# Mutating a minibinder against a Synechococcus DUF2555 protein

The target is a DUF2555 domain-containing protein from an unclassified Synechococcus, possibly just one domain of it.

Target sequence: MASPAITSEQLESFDEASVAVLAQRLEDDDYPNPFAGLGDWHLLRALAIHRPELTRPYVHLIDQEPFDED

Starting binder: SNKGKNLTLKEAKEEAKKAVRAIRAGKKSEDELREMVADALDDIIEIAKKNGLSEKLIAMLEMIRQGFPNVPPEYWIYLLMVAWKNLLRAIRNQ

Every structure and binding outcome here is a computer prediction, and none has been measured in the laboratory.

## The target's terminal regions and nearby helices

Problem: Do the binder mutations P72A and R92A leave predicted binding intact?

Solution: Yes, essentially untouched, and the starting design remains the running best. Loop residue P72 rests against the target's M1, while R92 on helix 4 only grazes the target's D70. Neither alanine makes a lasting contact, so both interactions appear dispensable.

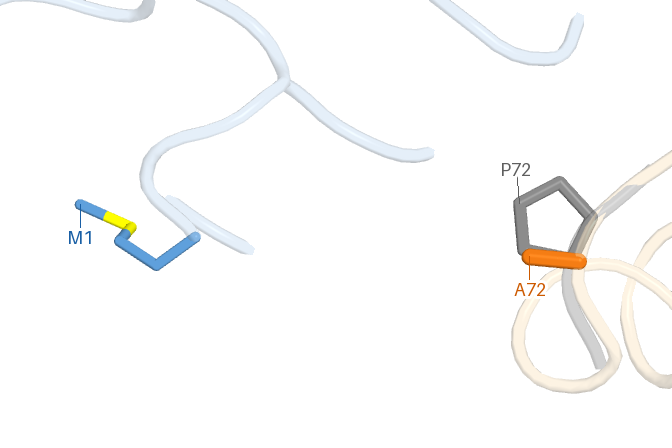
P72A near the target's M1, with the old side chain gray, the new one orange and target residues blue. Throughout, dashed lines are the polar contacts of just the one model drawn; the description keeps to bonds found in a majority of the models.

Problem: Rate K13R, M60L and K85R together as positive, negative or null for predicted affinity.

Solution: Null, most likely, so none is kept. On helix 1, R13 still lies against the target's F67 but loses lysine's hydrogen bond to its backbone. On helix 3, L60 loosens contact with the target's P34. On helix 4, R85 keeps a backbone hydrogen bond to the target's E27 and adds a salt bridge. Small gains and losses may cancel.

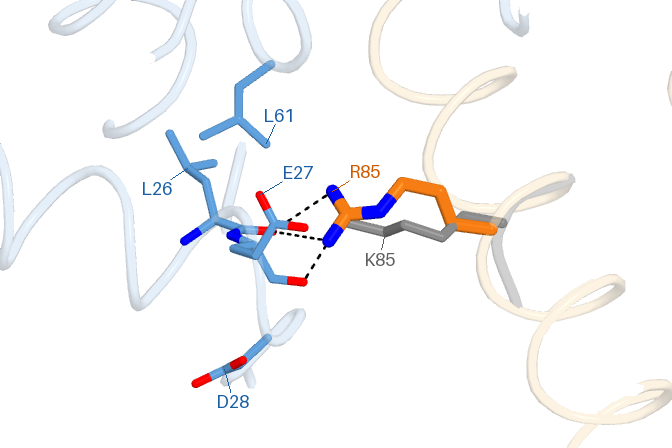
K85R beside the target's L26, E27, D28 and L61.

Problem: I only have budget for variants predicted to improve binding. Does R21P with Y75R and R89L qualify?

Solution: It doesn't; predicted binding falls sharply, and no reliable complex emerges. R21 and R89 make little or no contact, but Y75 on helix 4 packs against the target's L38, W41 and H42 and hydrogen-bonds to its S3. Replacing that ring with a charge could be costly, as could a proline within helix 1.

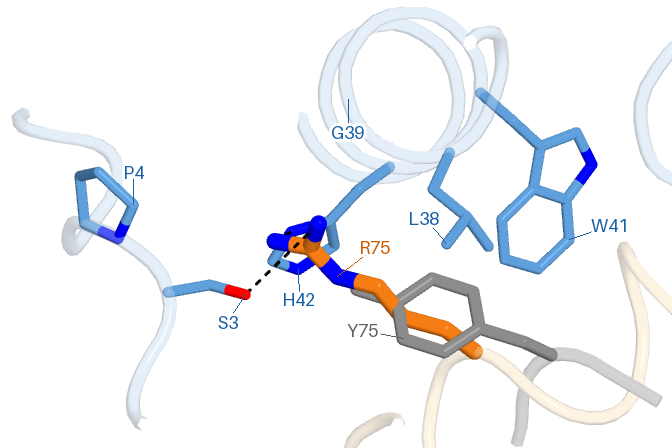
Y75R among the target's S3, L38, W41 and H42.

Problem: Does modelled binding survive K13E, I64F and G67V?

Solution: No, it is severely impaired, and the binder's placement becomes uncertain. E13 puts a negative charge near the target's acidic tail, where lysine holds F67. On helix 3, I64 meets the target's P34 and G67 skims its F35, so larger side chains may not fit. Any of these could be responsible.

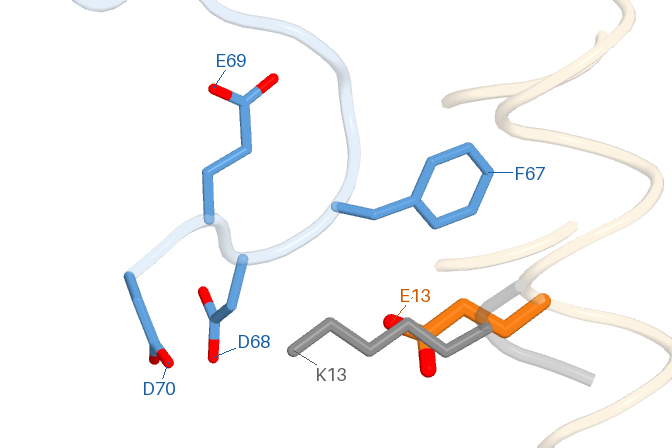
K13E near the target's F67, D68, E69 and D70.

## Along the binder's helix 4

Problem: Is L79I with M81R positive, negative or null for predicted affinity?

Solution: Negative, most likely. L79 contacts the target's F35 and L38, whereas isoleucine keeps only F35. R81 gives up methionine's packing against the target's P66 to lie against its L61 and hydrogen-bond to that backbone. The binder's V71 also gains F35, but the lost nonpolar contacts may matter more.

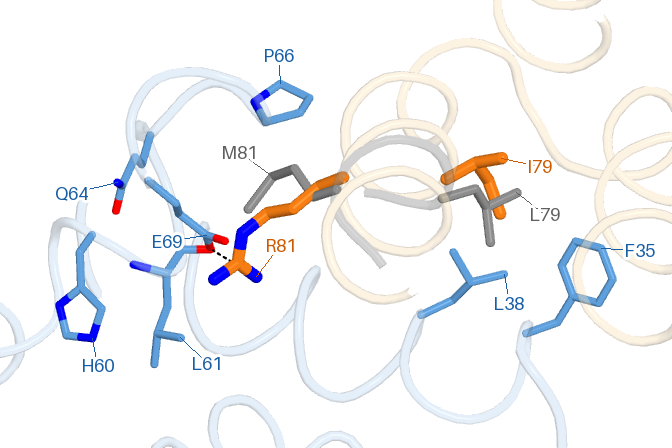
M81R and L79I near the target's F35, L38, L61 and P66.

Problem: On a budget reserved for predicted improvements, does E74Y with I77T and Y78H qualify?

Solution: It qualifies; predicted binding goes up, and this variant becomes the running best. E74 only brushes the target's W41, but tyrosine packs against the target's W41, H42 and R45 and hydrogen-bonds to the latter two. T77 makes just a faint contact. H78 keeps the target's L38 and W41 while losing L26 and G37. Y74 is the likeliest contributor, though it is not tested alone.

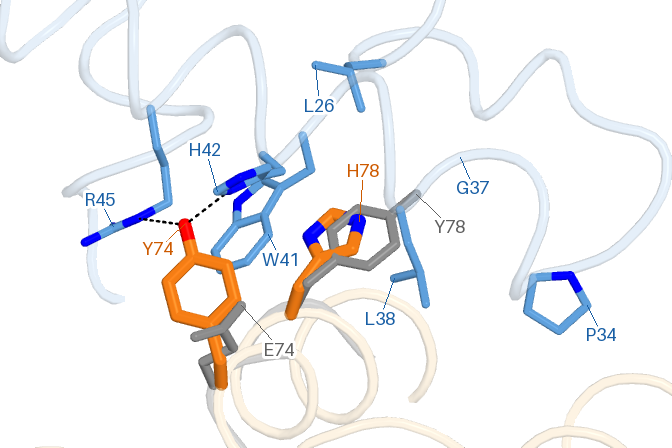
Y78H and E74Y near the target's L38, W41, H42 and R45.

Problem: Do Y74E, Y75N and K85L leave predicted binding intact?

Solution: No, they impair it. Returning to E74 gives up the tyrosine's packing and hydrogen bonds. N75 hydrogen-bonds to the target's H42 but loses W41. L85 reaches the target's P66, yet cannot reproduce lysine's bonds to E27 and D29. New contacts between the binder's R92 and the target's D70 apparently fail to compensate.

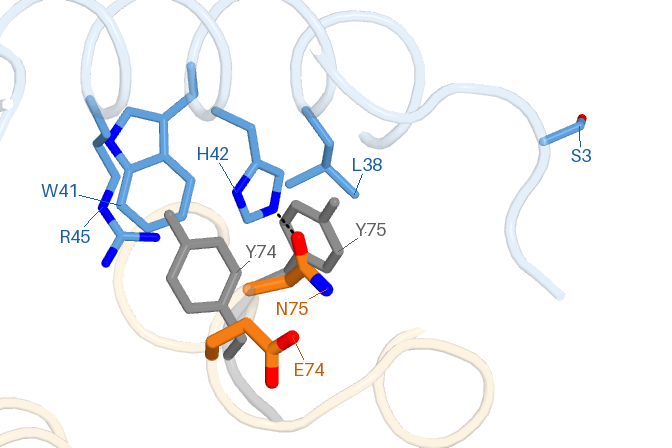
Y75N and Y74E near the target's L38, W41, H42 and R45.

Problem: Rate Y74F, Y75W and N86S together as positive, negative or null for computed affinity.

Solution: Strongly negative, most likely. F74 keeps the ring contacts but lacks a hydroxyl for bonding to the target's H42 and R45. The shorter S86 loses its hydrogen bond to the target's D29. W75 adds packing against the target's H42, while the binder's V71 loses L38. Aromatic packing alone seems insufficient.

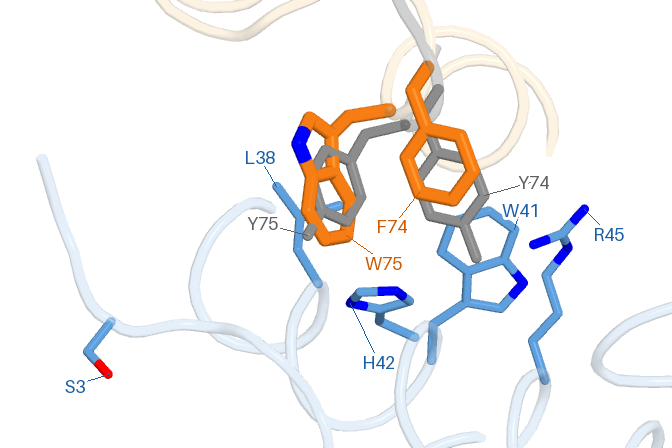
Y75W and Y74F beside the target's L38, W41, H42 and R45.

Problem: I can only fund predicted gains in binding. Does L7V with N86Q qualify?

Solution: It qualifies; predicted binding rises, and both mutations join the running best. Loop position 7 has no lasting target contact with either residue, and Q86 hydrogen-bonds to the target's D29 just as N86 does. The longer amide might sit more comfortably, but these contacts do not explain the gain.

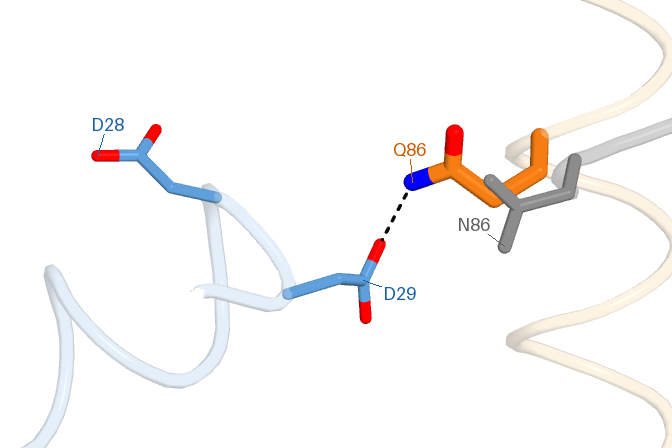
N86Q beside the target's D28 and D29.

## The target's F67 loop and W41 helix

Problem: Do K17S and Y74G preserve modelled binding?

Solution: No, they impair it. On helix 1, S17 keeps the target's F67 but trades a salt bridge with D68 for a hydrogen bond to E65. G74 removes the ring and its bonds to the target's H42 and R45, and glycine may also destabilize helix 4.

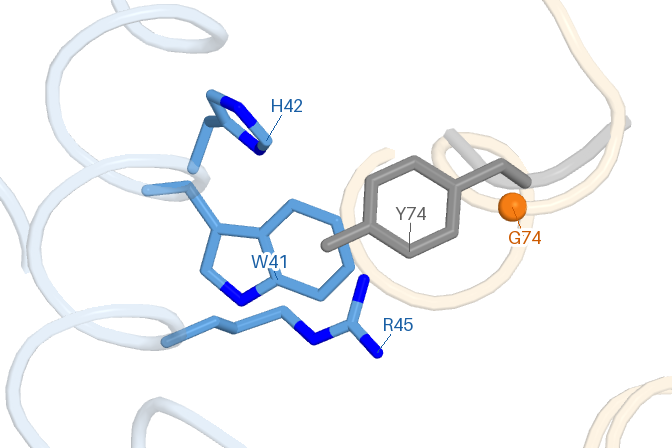
Y74G near the target's W41, H42 and R45.

Problem: Is V20R with R21N and M60A positive, negative or null for predicted affinity?

Solution: Negative, most likely. R20 keeps the target's F67 and adds packing against E65 and a salt bridge to D68. However, N21 loses arginine's faint contacts, A60 hardly reaches the target's P34, and the binder's K85 loses its salt bridge to the target's D29. These losses may outweigh the new charge pair.

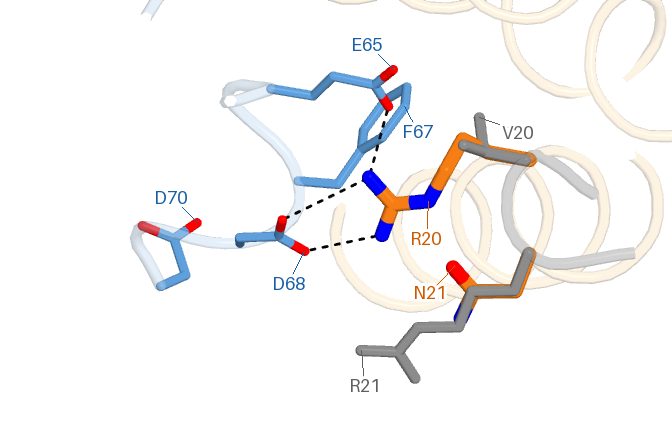
V20R and R21N near the target's E65, F67 and D68.

Problem: My budget covers only predicted improvements. Does Y74A with M81A and R89K qualify?

Solution: It doesn't; predicted binding goes down. A74 retains only a trace of contact with the target's W41, though A81 still meets its P66. In the running best, R89 forms salt bridges with the target's E27 and D29 and hydrogen-bonds to the E27 backbone. K89 holds none of these, suggesting that arginine's reach and shape matter beyond its charge.

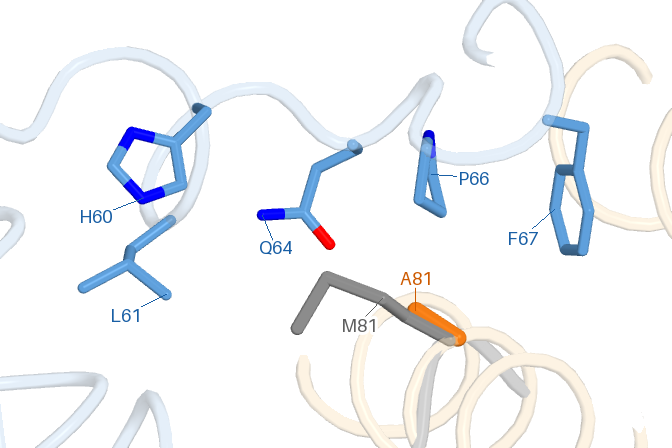
M81A near the target's L61, Q64, P66 and F67.

Problem: Do K13F, R21N and Y74W leave predicted binding intact?

Solution: No, they impair it greatly. F13 touches the target's F67 without the backbone hydrogen bond, and N21 makes no lasting contact. W74 extends its packing to the target's L38 but loses both of tyrosine's hydrogen bonding partners. The binder shifts, its H78 and L79 leaving the target's L38 and its M63 leaving P34. The larger ring may displace its neighbours.

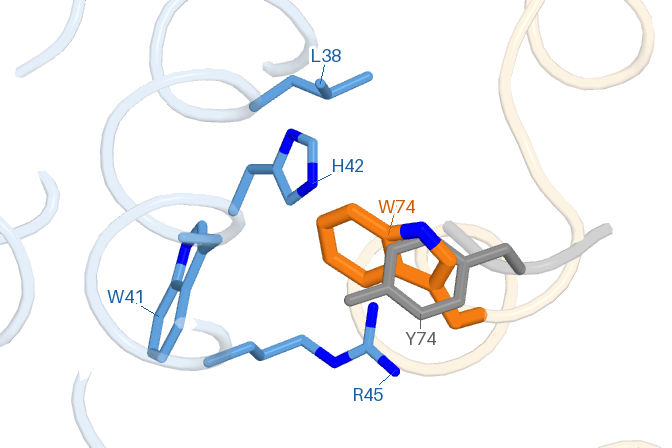
Y74W among the target's L38, W41, H42 and R45.

Problem: Rate M60F, Y74W and K85M together as positive, negative or null for modelled affinity.

Solution: Strongly negative, most likely. F60 still meets the target's P34, but W74 again packs without hydrogen bonds. M85 loses lysine's bonds to the target's L26, E27 and D29, and the binder's Q86 also lets go of D29. H78 and L79 lose the target's L38 in both W74 variants, which casts suspicion on tryptophan without isolating it.

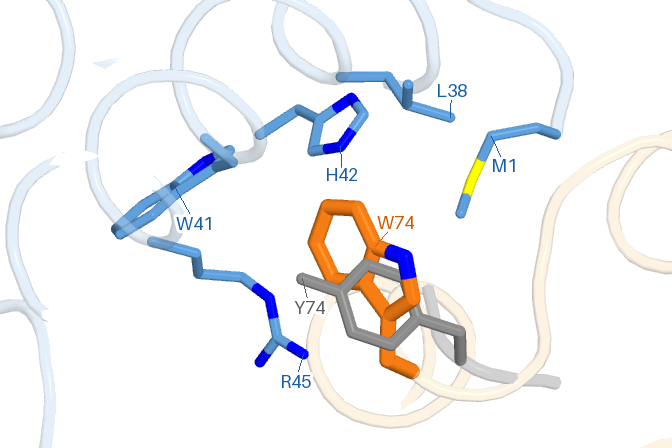
Y74W beside the target's L38, W41, H42 and R45.

Problem: If I only pay for predicted gains, does K13R with V37T qualify?

Solution: It doesn't; predicted binding is flat. R13 keeps its packing against the target's F67 without the backbone hydrogen bond, which therefore seems expendable. Position 37 on helix 2 has no lasting target contact before or after.

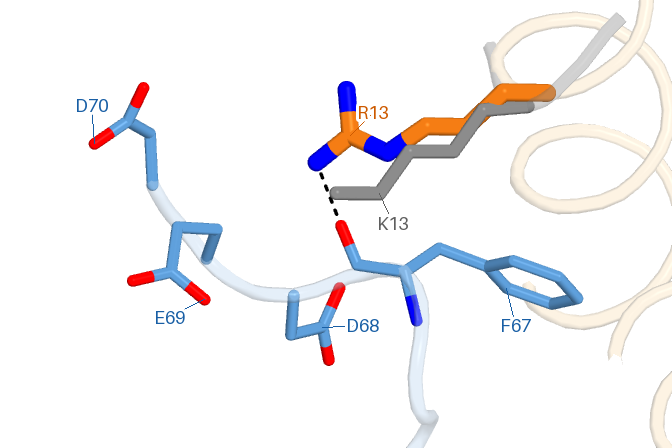
K13R near the target's F67, D68, E69 and D70.

Problem: Does K13R with E46T leave computed binding intact?

Solution: Yes, essentially untouched, so the running best stands. R13 again only packs against the target's F67, and position 46 on helix 2 stays out of contact. The binder's R21 gains a salt bridge to the target's E65, and its V82 meets the target's D29, without evident benefit.

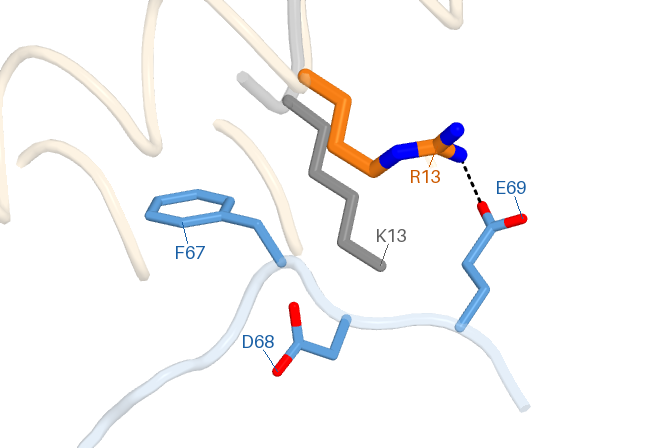
K13R beside the target's F67, D68 and E69.

## What the target wants from a binder

The best design overall carries L7V, E74Y, I77T, Y78H and N86Q. It is predicted to bind far better than the starting design, with a confidently modelled interface.

Final binder: SNKGKNVTLKEAKEEAKKAVRAIRAGKKSEDELREMVADALDDIIEIAKKNGLSEKLIAMLEMIRQGFPNVPPYYWTHLLMVAWKQLLRAIRNQ

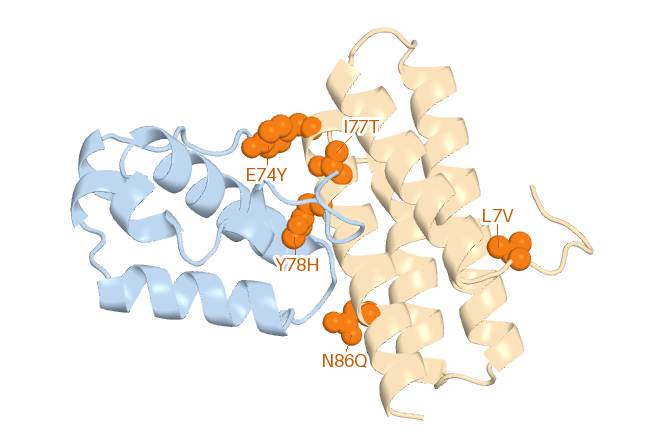
The whole final complex, with the target pale blue, the binder pale orange and side chains that differ from the start shown as orange spheres.

Because every variant combines mutations, preferences at single positions are inferences. The predictions favor tyrosine at binder position 74, offering both a ring and a hydroxyl to the target's W41, H42 and R45. Every variant replacing it fares worse. Alongside it, the binder's V71, Y75, H78 and L79 cover the target's L38, with Y75 and H78 also meeting W41.

At the target's acidic E27 and D29, the predictions favor lysine or arginine at binder position 85, an amide such as glutamine at 86, and arginine at 89. The target's P34 suits medium-sized nonpolar side chains at binder positions 60, 63 and 64, and its P66 suits M81. The target's F67 is enclosed by the binder's A16, K17, V20, W84 and a long, positive residue at 13, either lysine or arginine.

The predictions argue against shrinking or enlarging the binder's Y74, replacing Y75, removing the charge at 13 or 85, and putting proline within helix 1. They also give little reason to chase an extra salt bridge at the expense of existing packing.